Q: What is the target, and where is the binder meant to sit?

A: It is the antimutator GTP pyrophosphohydrolase MutT from Lymphocystivirus, or possibly one domain of it. The site is an exposed strand edge flanked by helices and loops. Every structure and outcome here is a computed estimate, plausible but never measured.

Q: The target sequence is: MICDCCKFFIKKDSNKQLSLDYKQQKAGYVLMDSDQKTLVVKSASNKWGFPKGSVEEGETIKDCADRELMEETGIDAHCLPEDHKIVKCNNVIYFIVKNVDFNDFLPFNLCKIDVLGIGIVSISCLKSCDGSLVTSNIKQFLKKFLSTLI

The starting minibinder, 66 residues long, is: GLTEDEVIRLLAVVANKLDVDFIVESIDKNEDGSFTAILLEDEELVVYEIRRDENGEYIVERVPPQ

Predicted complex (target, then binder):
Amino acid sequence: MICDCCKFFIKKDSNKQLSLDYKQQKAGYVLMDSDQKTLVVKSASNKWGFPKGSVEEGETIKDCADRELMEETGIDAHCLPEDHKIVKCNNVIYFIVKNVDFNDFLPFNLCKIDVLGIGIVSISCLKSCDGSLVTSNIKQFLKKFLSTLI
Amino acid sequence: GLTEDEVIRLLAVVANKLDVDFIVESIDKNEDGSFTAILLEDEELVVYEIRRDENGEYIVERVPPQ
């Protein structure tokens, strides 16, 4: 899904190997700006989804979400607004943070992130896009939890 | 009230024990030391009590509606 209202930042020379996780607890972030746009990352599966990853031994769910956000986008979670909602969508715990100003984090340092690209995309474009472009988890999230974003 | 760290620890317990999707509405500490979690599951509010057994293991039980 590509439109004029969405911004994508794609790795040019990535040779990142696929990393396959089996089912285990995951945590991540759903970041929203005041203009109904959200931050997505392009995973090794070549699909767009929310930044998330598996909880490692010795870290909390929040530690995991913070670490994965930093690894996948370079965003320091301590720079985010403090208010959030918490949602469980399948095996993923998402921290939903509204009123994020994505301009505070530009430019993304694409050389240091663990994903193929970053998108700042409108919720309407995500809902209407070709389903093959997005992960199943983000599709399930939008189906069940859209109200948490508005 | 509970600190964010305490909420996160109880959230991990709840997510481990329950197979359903939910939105967290609240997690609060009761006077007897147990905890109450109110979750939104498929547009219905569901109440759970969280307590430790005699071995220190967490038990999560649904509280029936009144």
């Amino acid at each position: 899904m590509i439109c004029d209202c969405c911004k994508f930042f794609i790795k040019k020379d990535s040779n990142k190997q696929l990393s396959l996780d089996y089912k285990q607890q995951k945590a991540g972030y759903v970041l929203m700006d005041s203009d109904q746009k959200t931050l997505v990352v392009k995973s090794a599966s070549n699909k767009w989804g929310f930044p998330k990853g598996s909880v490692e031994e010795g870290e909390t769910i929040k530690d995991c979400a913070d670490r994965e956000l930093m690894e996948e986008t370079g965003i320091d979670a301590h720079c985010l607004p403090e208010d959030h909602k918490i949602v469980k969508c399948n095996n993923v715990i998402y921290f939903i943070v509204k009123n994020v100003d994505f301009n505070d984090f530009l430019p993304f340092n694409l050389c240091k992130i663990d994903v193929l690209g970053i998108g700042i995309v409108s919720i309407s474009c995500l809902k209407s896009c070709d389903g093959s472009l997005v992960t199943s988890n983000i599709k399930q999230f939008l189906k069940k939890f859209l109200s948490t974003l508005i | 009230g509970l600190t964010e760290d305490e909420v996160i620890r109880l959230l991990a317990v709840v997510a481990n024990k329950l197979d359903v999707d939910f939105i967290v509405e609240s997690i609060d500490k009761n006077e007897d030391g147990s905890f109450t979690a109110i979750l939104l599951e498929d547009e219905e509010l569901v109440v759970y009590e969280i307590r430790r057994d005699e071995n220190g293991e967490y038990i999560v039980e649904r509280v029936p509606p009144q």

How do they meet?

A: In the model, the binder's first strand pairs with the target strand at I86 to K88. Its first helix lies across target I61, K62, I93 and F95, and its loop residue D21 reaches target K144.

Q: Replacements are all in the binder. In I8Y+F22W, helix residue I8 starts against target K62 and F95, while strand residue F22 touches target K88 and pairs with its backbone. Can this be regarded as beneficial?

A: Yes, it is predicted to be, and it becomes the working design. Y8 adds target T60 and I61, and W22 adds target V87 and I93. Binder D21 gains a salt bridge to target K88, though L11, A12 and I23 each lose some contact. The larger rings probably cover more surface, but neither can be credited alone.

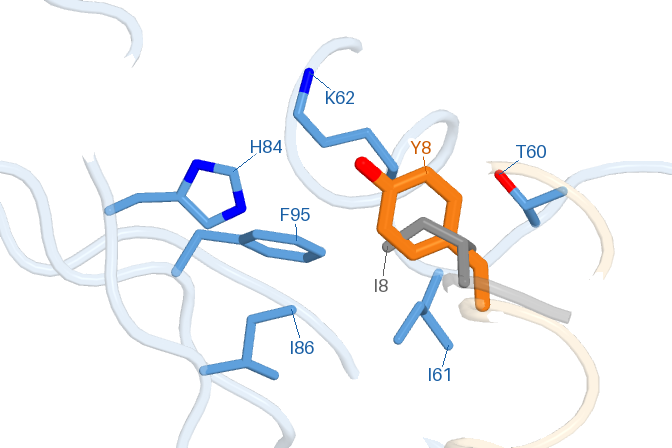
I8Y near target T60, I61, K62 and F95, with the old side chain gray, the new one orange and target residues blue. Throughout, dashed lines are the polar contacts of just the one model drawn; the text counts only contacts that most of the models share.

Q: In A15L+V24A, helix residue A15 rests against target K88 and I93, and V24 touches and pairs with target I86. Is binding gained or reduced?

A: Greatly reduced in the prediction, with no reliable placement of the binder. Leucine may crowd a tight spot, while alanine offers I86 less cover.

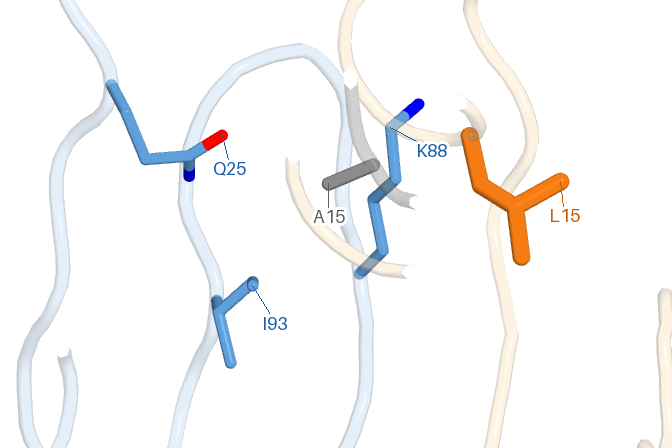
A15L overlaid on the earlier pose, beside target Q25, K88 and I93.

Q: For L11V+E44R, helix residue L11 contacts target I61 and I86, while E44, in the third strand, has no lasting contact. What's the binding outcome?

A: A large predicted reduction, and the complex becomes uncertain. Valine may fill the hydrophobic patch less well, though the distant charge reversal could also matter.

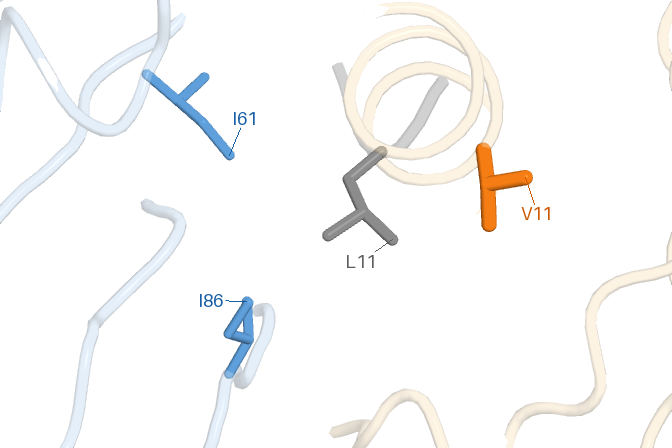
L11V overlaid on the earlier pose, beside target I61 and I86.

Q: D5Q+A15V changes a helix residue that grazes target T60, plus the alanine against target K88 and I93. Can it be regarded as beneficial?

A: No, it is predicted to be strongly detrimental, leaving no dependable arrangement. Branched valine suits helices poorly and may be too wide here.

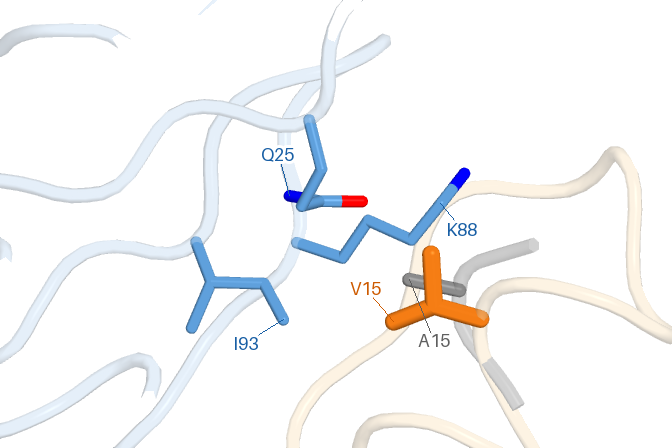
A15V beside target Q25, K88 and I93.

Q: In D21S+I23S, D21 forms salt bridges with target K88 and K144 and a hydrogen bond to the backbone of N90. Strand residue I23 touches target V87 and F145. Is binding gained or reduced?

A: Sharply reduced, by prediction, and the binder's position is unresolved. Serine supplies neither the charge for the lysines nor the hydrophobic bulk for V87 and F145, so both losses may count.

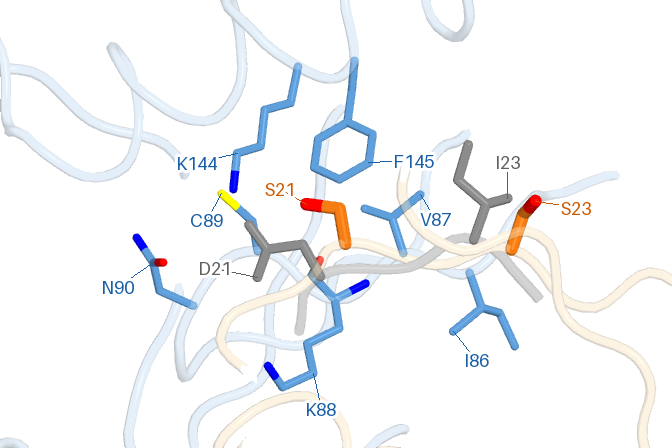
D21S+I23S overlaid on the earlier pose, near target V87, K88, K144 and F145.

Q: With Y8L+W22E, Y8 spans target T60, I61, K62 and F95, and W22 covers target V87, K88 and I93. What's the outcome?

A: A large computed reduction, without a trustworthy complex. Both rings go, and glutamate is probably a poor neighbour for V87 and I93, even with a lysine nearby.

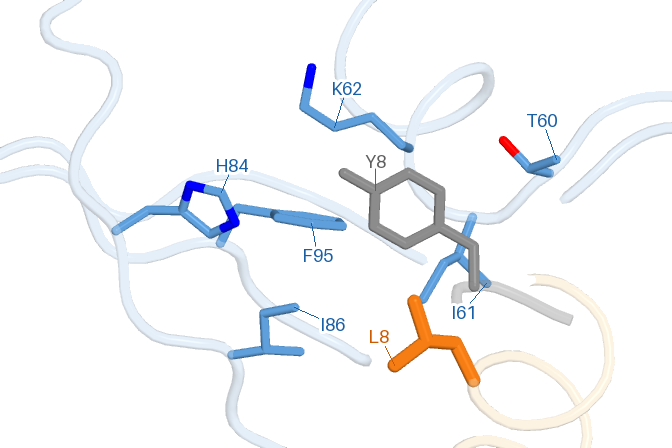
Y8L overlaid on the earlier pose, near target T60, I61, K62 and F95.

Q: L11A+A15E alters the helix where it meets target I61 and I86, and K88 and I93, respectively. Can it be regarded as beneficial?

A: No, the prediction is much worse and settles on no clear placement. Alanine likely leaves a hydrophobic gap, while glutamate pushes bulk and charge toward I93.

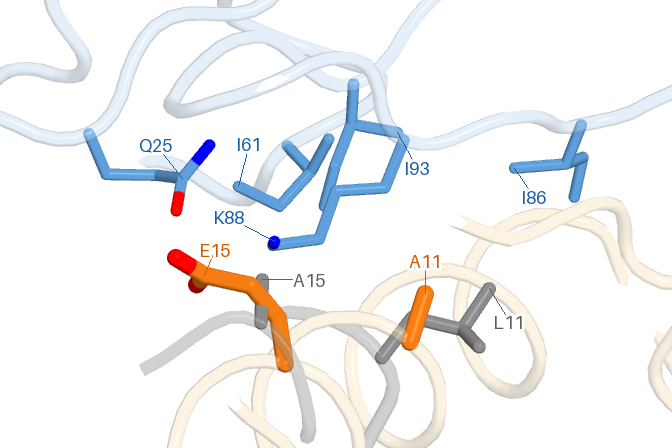
L11A+A15E among target Q25, I61, I86, K88 and I93.

Q: In A15F+L18A, A15 lies against target K88 and I93, and loop residue L18 only brushes K88. Is binding gained or reduced?

A: Predicted binding is greatly reduced, and the docking is unreliable. A phenyl ring probably cannot fit at 15, though losing L18 may also unsettle the loop.

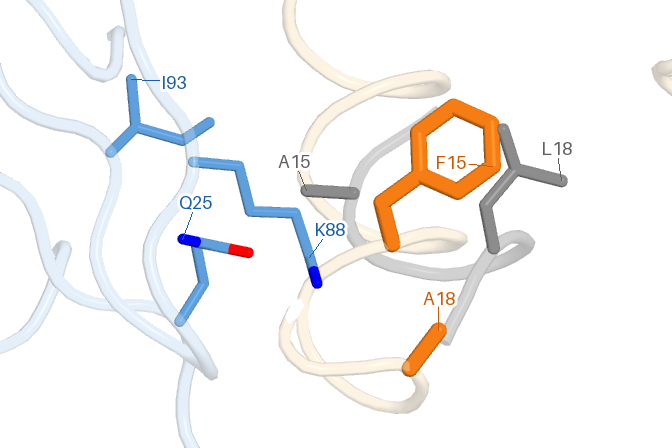
A15F+L18A overlaid on the earlier pose, near target Q25, K88 and I93.

Q: Y8I+V20E changes the tyrosine over target T60, I61, K62 and F95, and a loop valine whose backbone bonds to target K88. What's the outcome?

A: A large predicted reduction. I8 keeps I61 and K62 but loses T60 and F95. E20 retains the backbone bond, and binder E4 gains a hydrogen bond to target H84. Isoleucine seems too small to span the patch, though glutamate may share the blame.

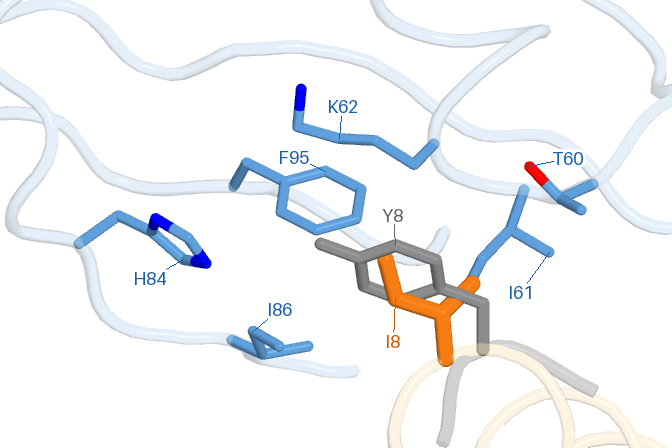
Y8I near target T60, I61, K62 and F95.

Q: In T3Y+A15S, loop residue T3 has no persistent contact, and A15 touches target K88 and I93. Can this be regarded as beneficial?

A: Yes, it is predicted to help, and both replacements join the working design. Y3 reaches target I86, and binder D5 settles against target T60. S15 keeps alanine's contacts and hydrogen-bonds to target Q25. Serine plausibly adds a polar partner while staying small enough, although its share cannot be separated from tyrosine's.

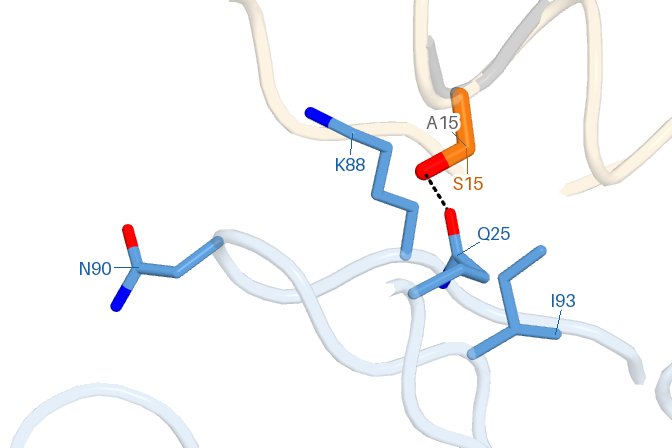
A15S beside target Q25, K88, N90 and I93.

Q: For L11V+F35Y, L11 now touches target I86, and F35, in the second strand, makes no regular contact. Is binding gained or reduced?

A: Reduced, according to the model. V11 contacts target I61, I86 and I93, and Y35 stays off the interface. However, binder Y3 loses I86, and D5 and Y8 lose target T60. The shorter side chain may reseat the helix at its neighbours' expense.

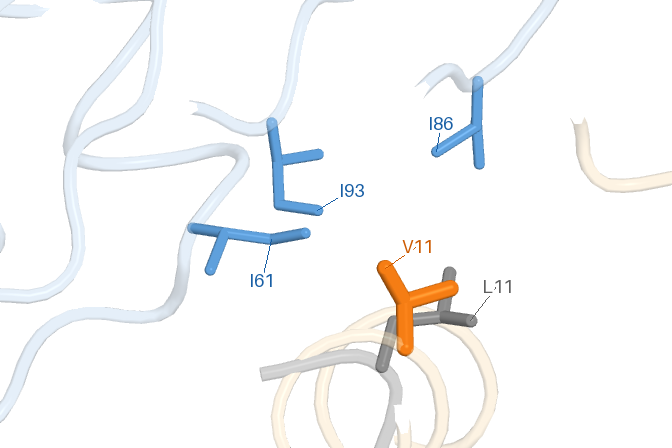
L11V beside target I61, I86 and I93.

Q: In Y3H+R9Y, Y3 leans on target I86 and helix residue R9 on target T60. What's the outcome?

A: A predicted reduction. Neither new residue holds a contact, and binder D5 also loses T60. Histidine may be too small and polar for I86, and tyrosine may lack arginine's flexible reach.

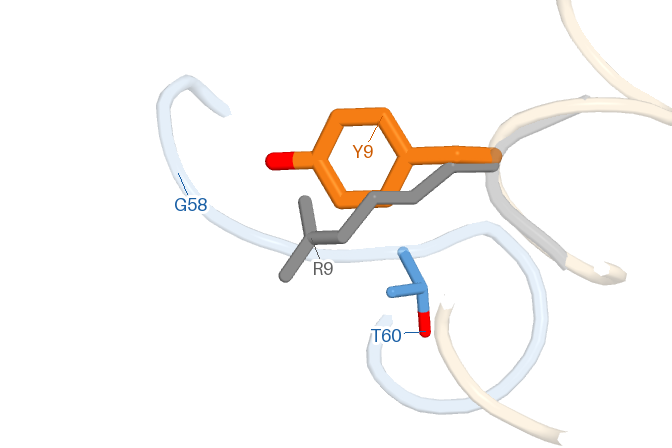
R9Y near target G58 and T60.

Q: L2Y+D21E changes a loop leucine skimming target E82 and H84, and the aspartate bridging target K88 and K144. Can it be regarded as beneficial?

A: No, it is predicted to be detrimental. Y2 only skims H84. E21 keeps the K144 bridge and its bond to target N90, and adds one to target Q140, but loses the K88 bridge. Binder D19 and V20 lose their backbone bonds to K88, while S15 gains one there and G1 gains one to target D83. Glutamate's extra length may misplace the charge.

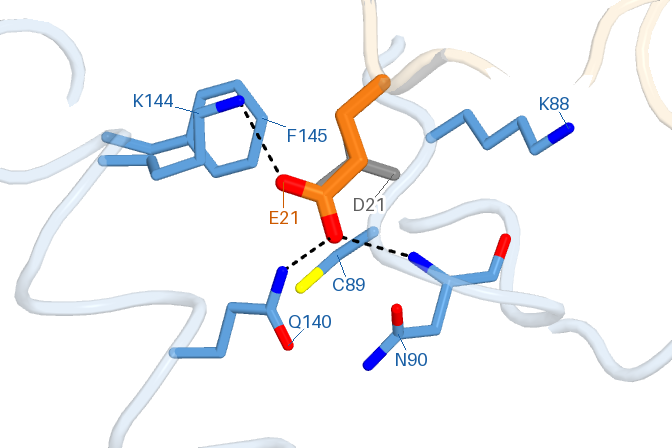
D21E near target K88, N90, Q140 and K144.

Q: In Y3W+I23V, Y3 contacts target I86, and I23 contacts target V87 and F145. Is binding gained or reduced?

A: Reduced in the calculation. W3 finds no lasting contact, while V23 keeps both partners. Tryptophan may fit poorly at I86, and valine may fill its space less completely.

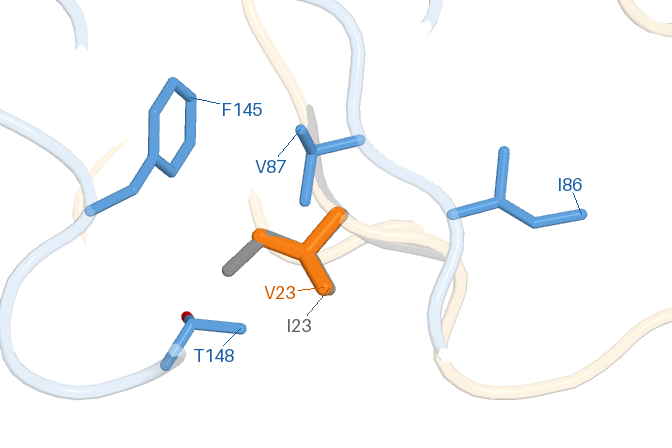
I23V near target I86, V87, F145 and T148.

Q: D21Q+W22Y replaces the aspartate between target K88 and K144 and the tryptophan over target V87, K88 and I93. What's the outcome?

A: A modelled reduction. Q21 keeps the bond to target N90 but forms no salt bridges, and Y22 loses V87 and I93. Binder Y8 trades target T60 and I61 for H84. Lost charge and a smaller ring probably both contribute.

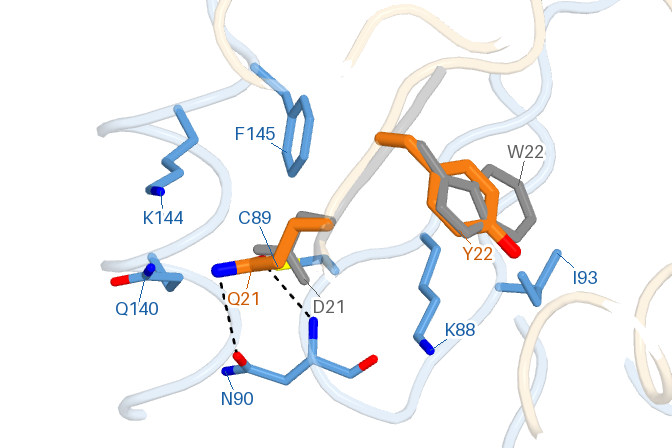
D21Q+W22Y near target K88, N90, I93 and K144.

Q: In S15K+V20K, S15 bonds to target Q25 beside K88 and I93, and the backbone of V20 bonds to K88. Can this be regarded as beneficial?

A: No, it is predicted to be strongly detrimental, with no credible placement. The new lysines probably repel target K88, and position 15 seems to lack room.

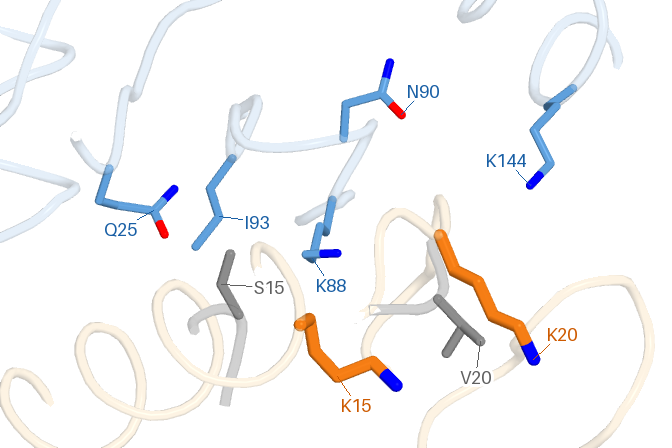
S15K+V20K overlaid on the earlier pose, near target Q25, K88, I93 and K144.

Q: For G1Q+L11V, terminal G1 shares a backbone hydrogen bond with target E82, and L11 touches target I86. Is binding gained or reduced?

A: Greatly reduced, as predicted by the model. Q1 loses that bond. V11 again touches target I61, I86 and I93, while binder D5 and Y8 lose target T60 and D19 loses its bond to target K88. Glycine's flexibility may help the terminus reach, and valine may again displace the helix.

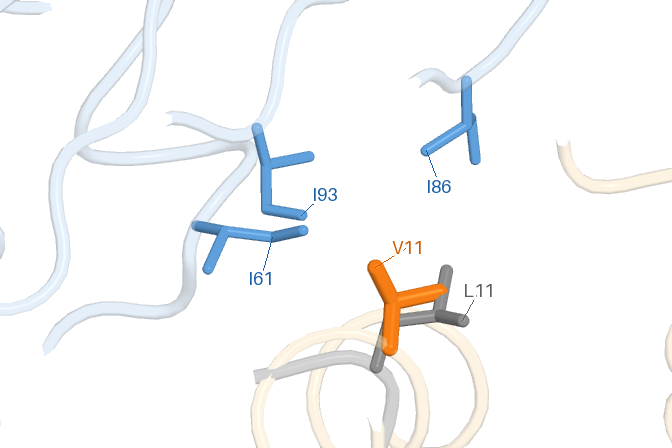
L11V among target I61, I86 and I93.

Q: G1L+Y8L changes the glycine bonded to target E82 and the tyrosine over target T60, I61, K62 and F95. What's the outcome?

A: A large predicted reduction, and the binder shifts. L1 has no stable contact, and L8 touches target I86 and F95. Binder L11 loses I86 and S15 loses target Q25 and I93, while N16 bonds to target Q25 and K88. The tyrosine may help hold the helix in register.

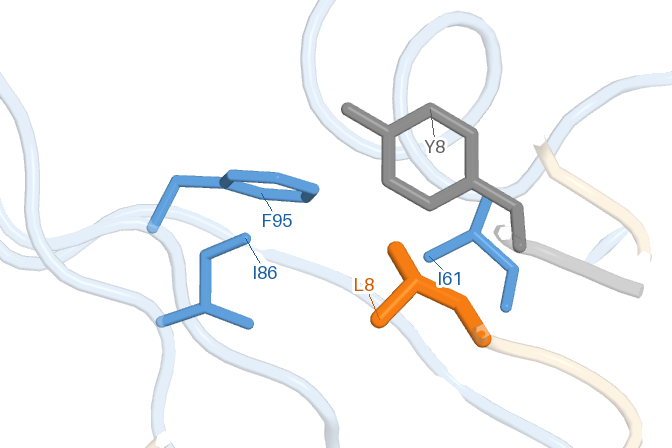
Y8L near target I61, I86 and F95, with the old binder overlaid on the new pose.

Q: Which design is best overall?

A: The one carrying T3Y+I8Y+A15S+F22W, predicted to bind far better than the start, with a confidently modelled interface. Its sequence is: GLYEDEVYRLLAVVSNKLDVDWIVESIDKNEDGSFTAILLEDEELVVYEIRRDENGEYIVERVPPQ

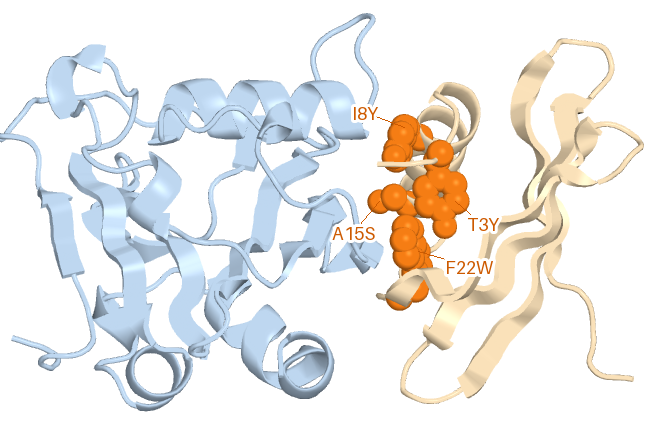
The final complex, target pale blue and binder pale orange, with side chains that differ from the start as orange spheres.

Q: What does this target want from a binder?

A: Replacements came in pairs, so individual preferences are inferences. The predictions favor a strand paired with target I86 and K88 through binder positions 24 and 22, with tryptophan at 22 and hydrophobic side chains at 23 and 24. Just before it, aspartate at 21 suits target K88 and K144.

In the helix, they favor tyrosine at 8 across target T60, I61, K62 and F95, leucine at 11 against target I86, and a small residue at 15, such as serine bonding to target Q25. Glycine at 1, tyrosine at 3 and arginine at 9 appear to support this arrangement.

They argue against bulk at 15, smaller side chains at 8, 11, 22 or 23, lengthening or neutralizing D21, and added positive charge near target K88.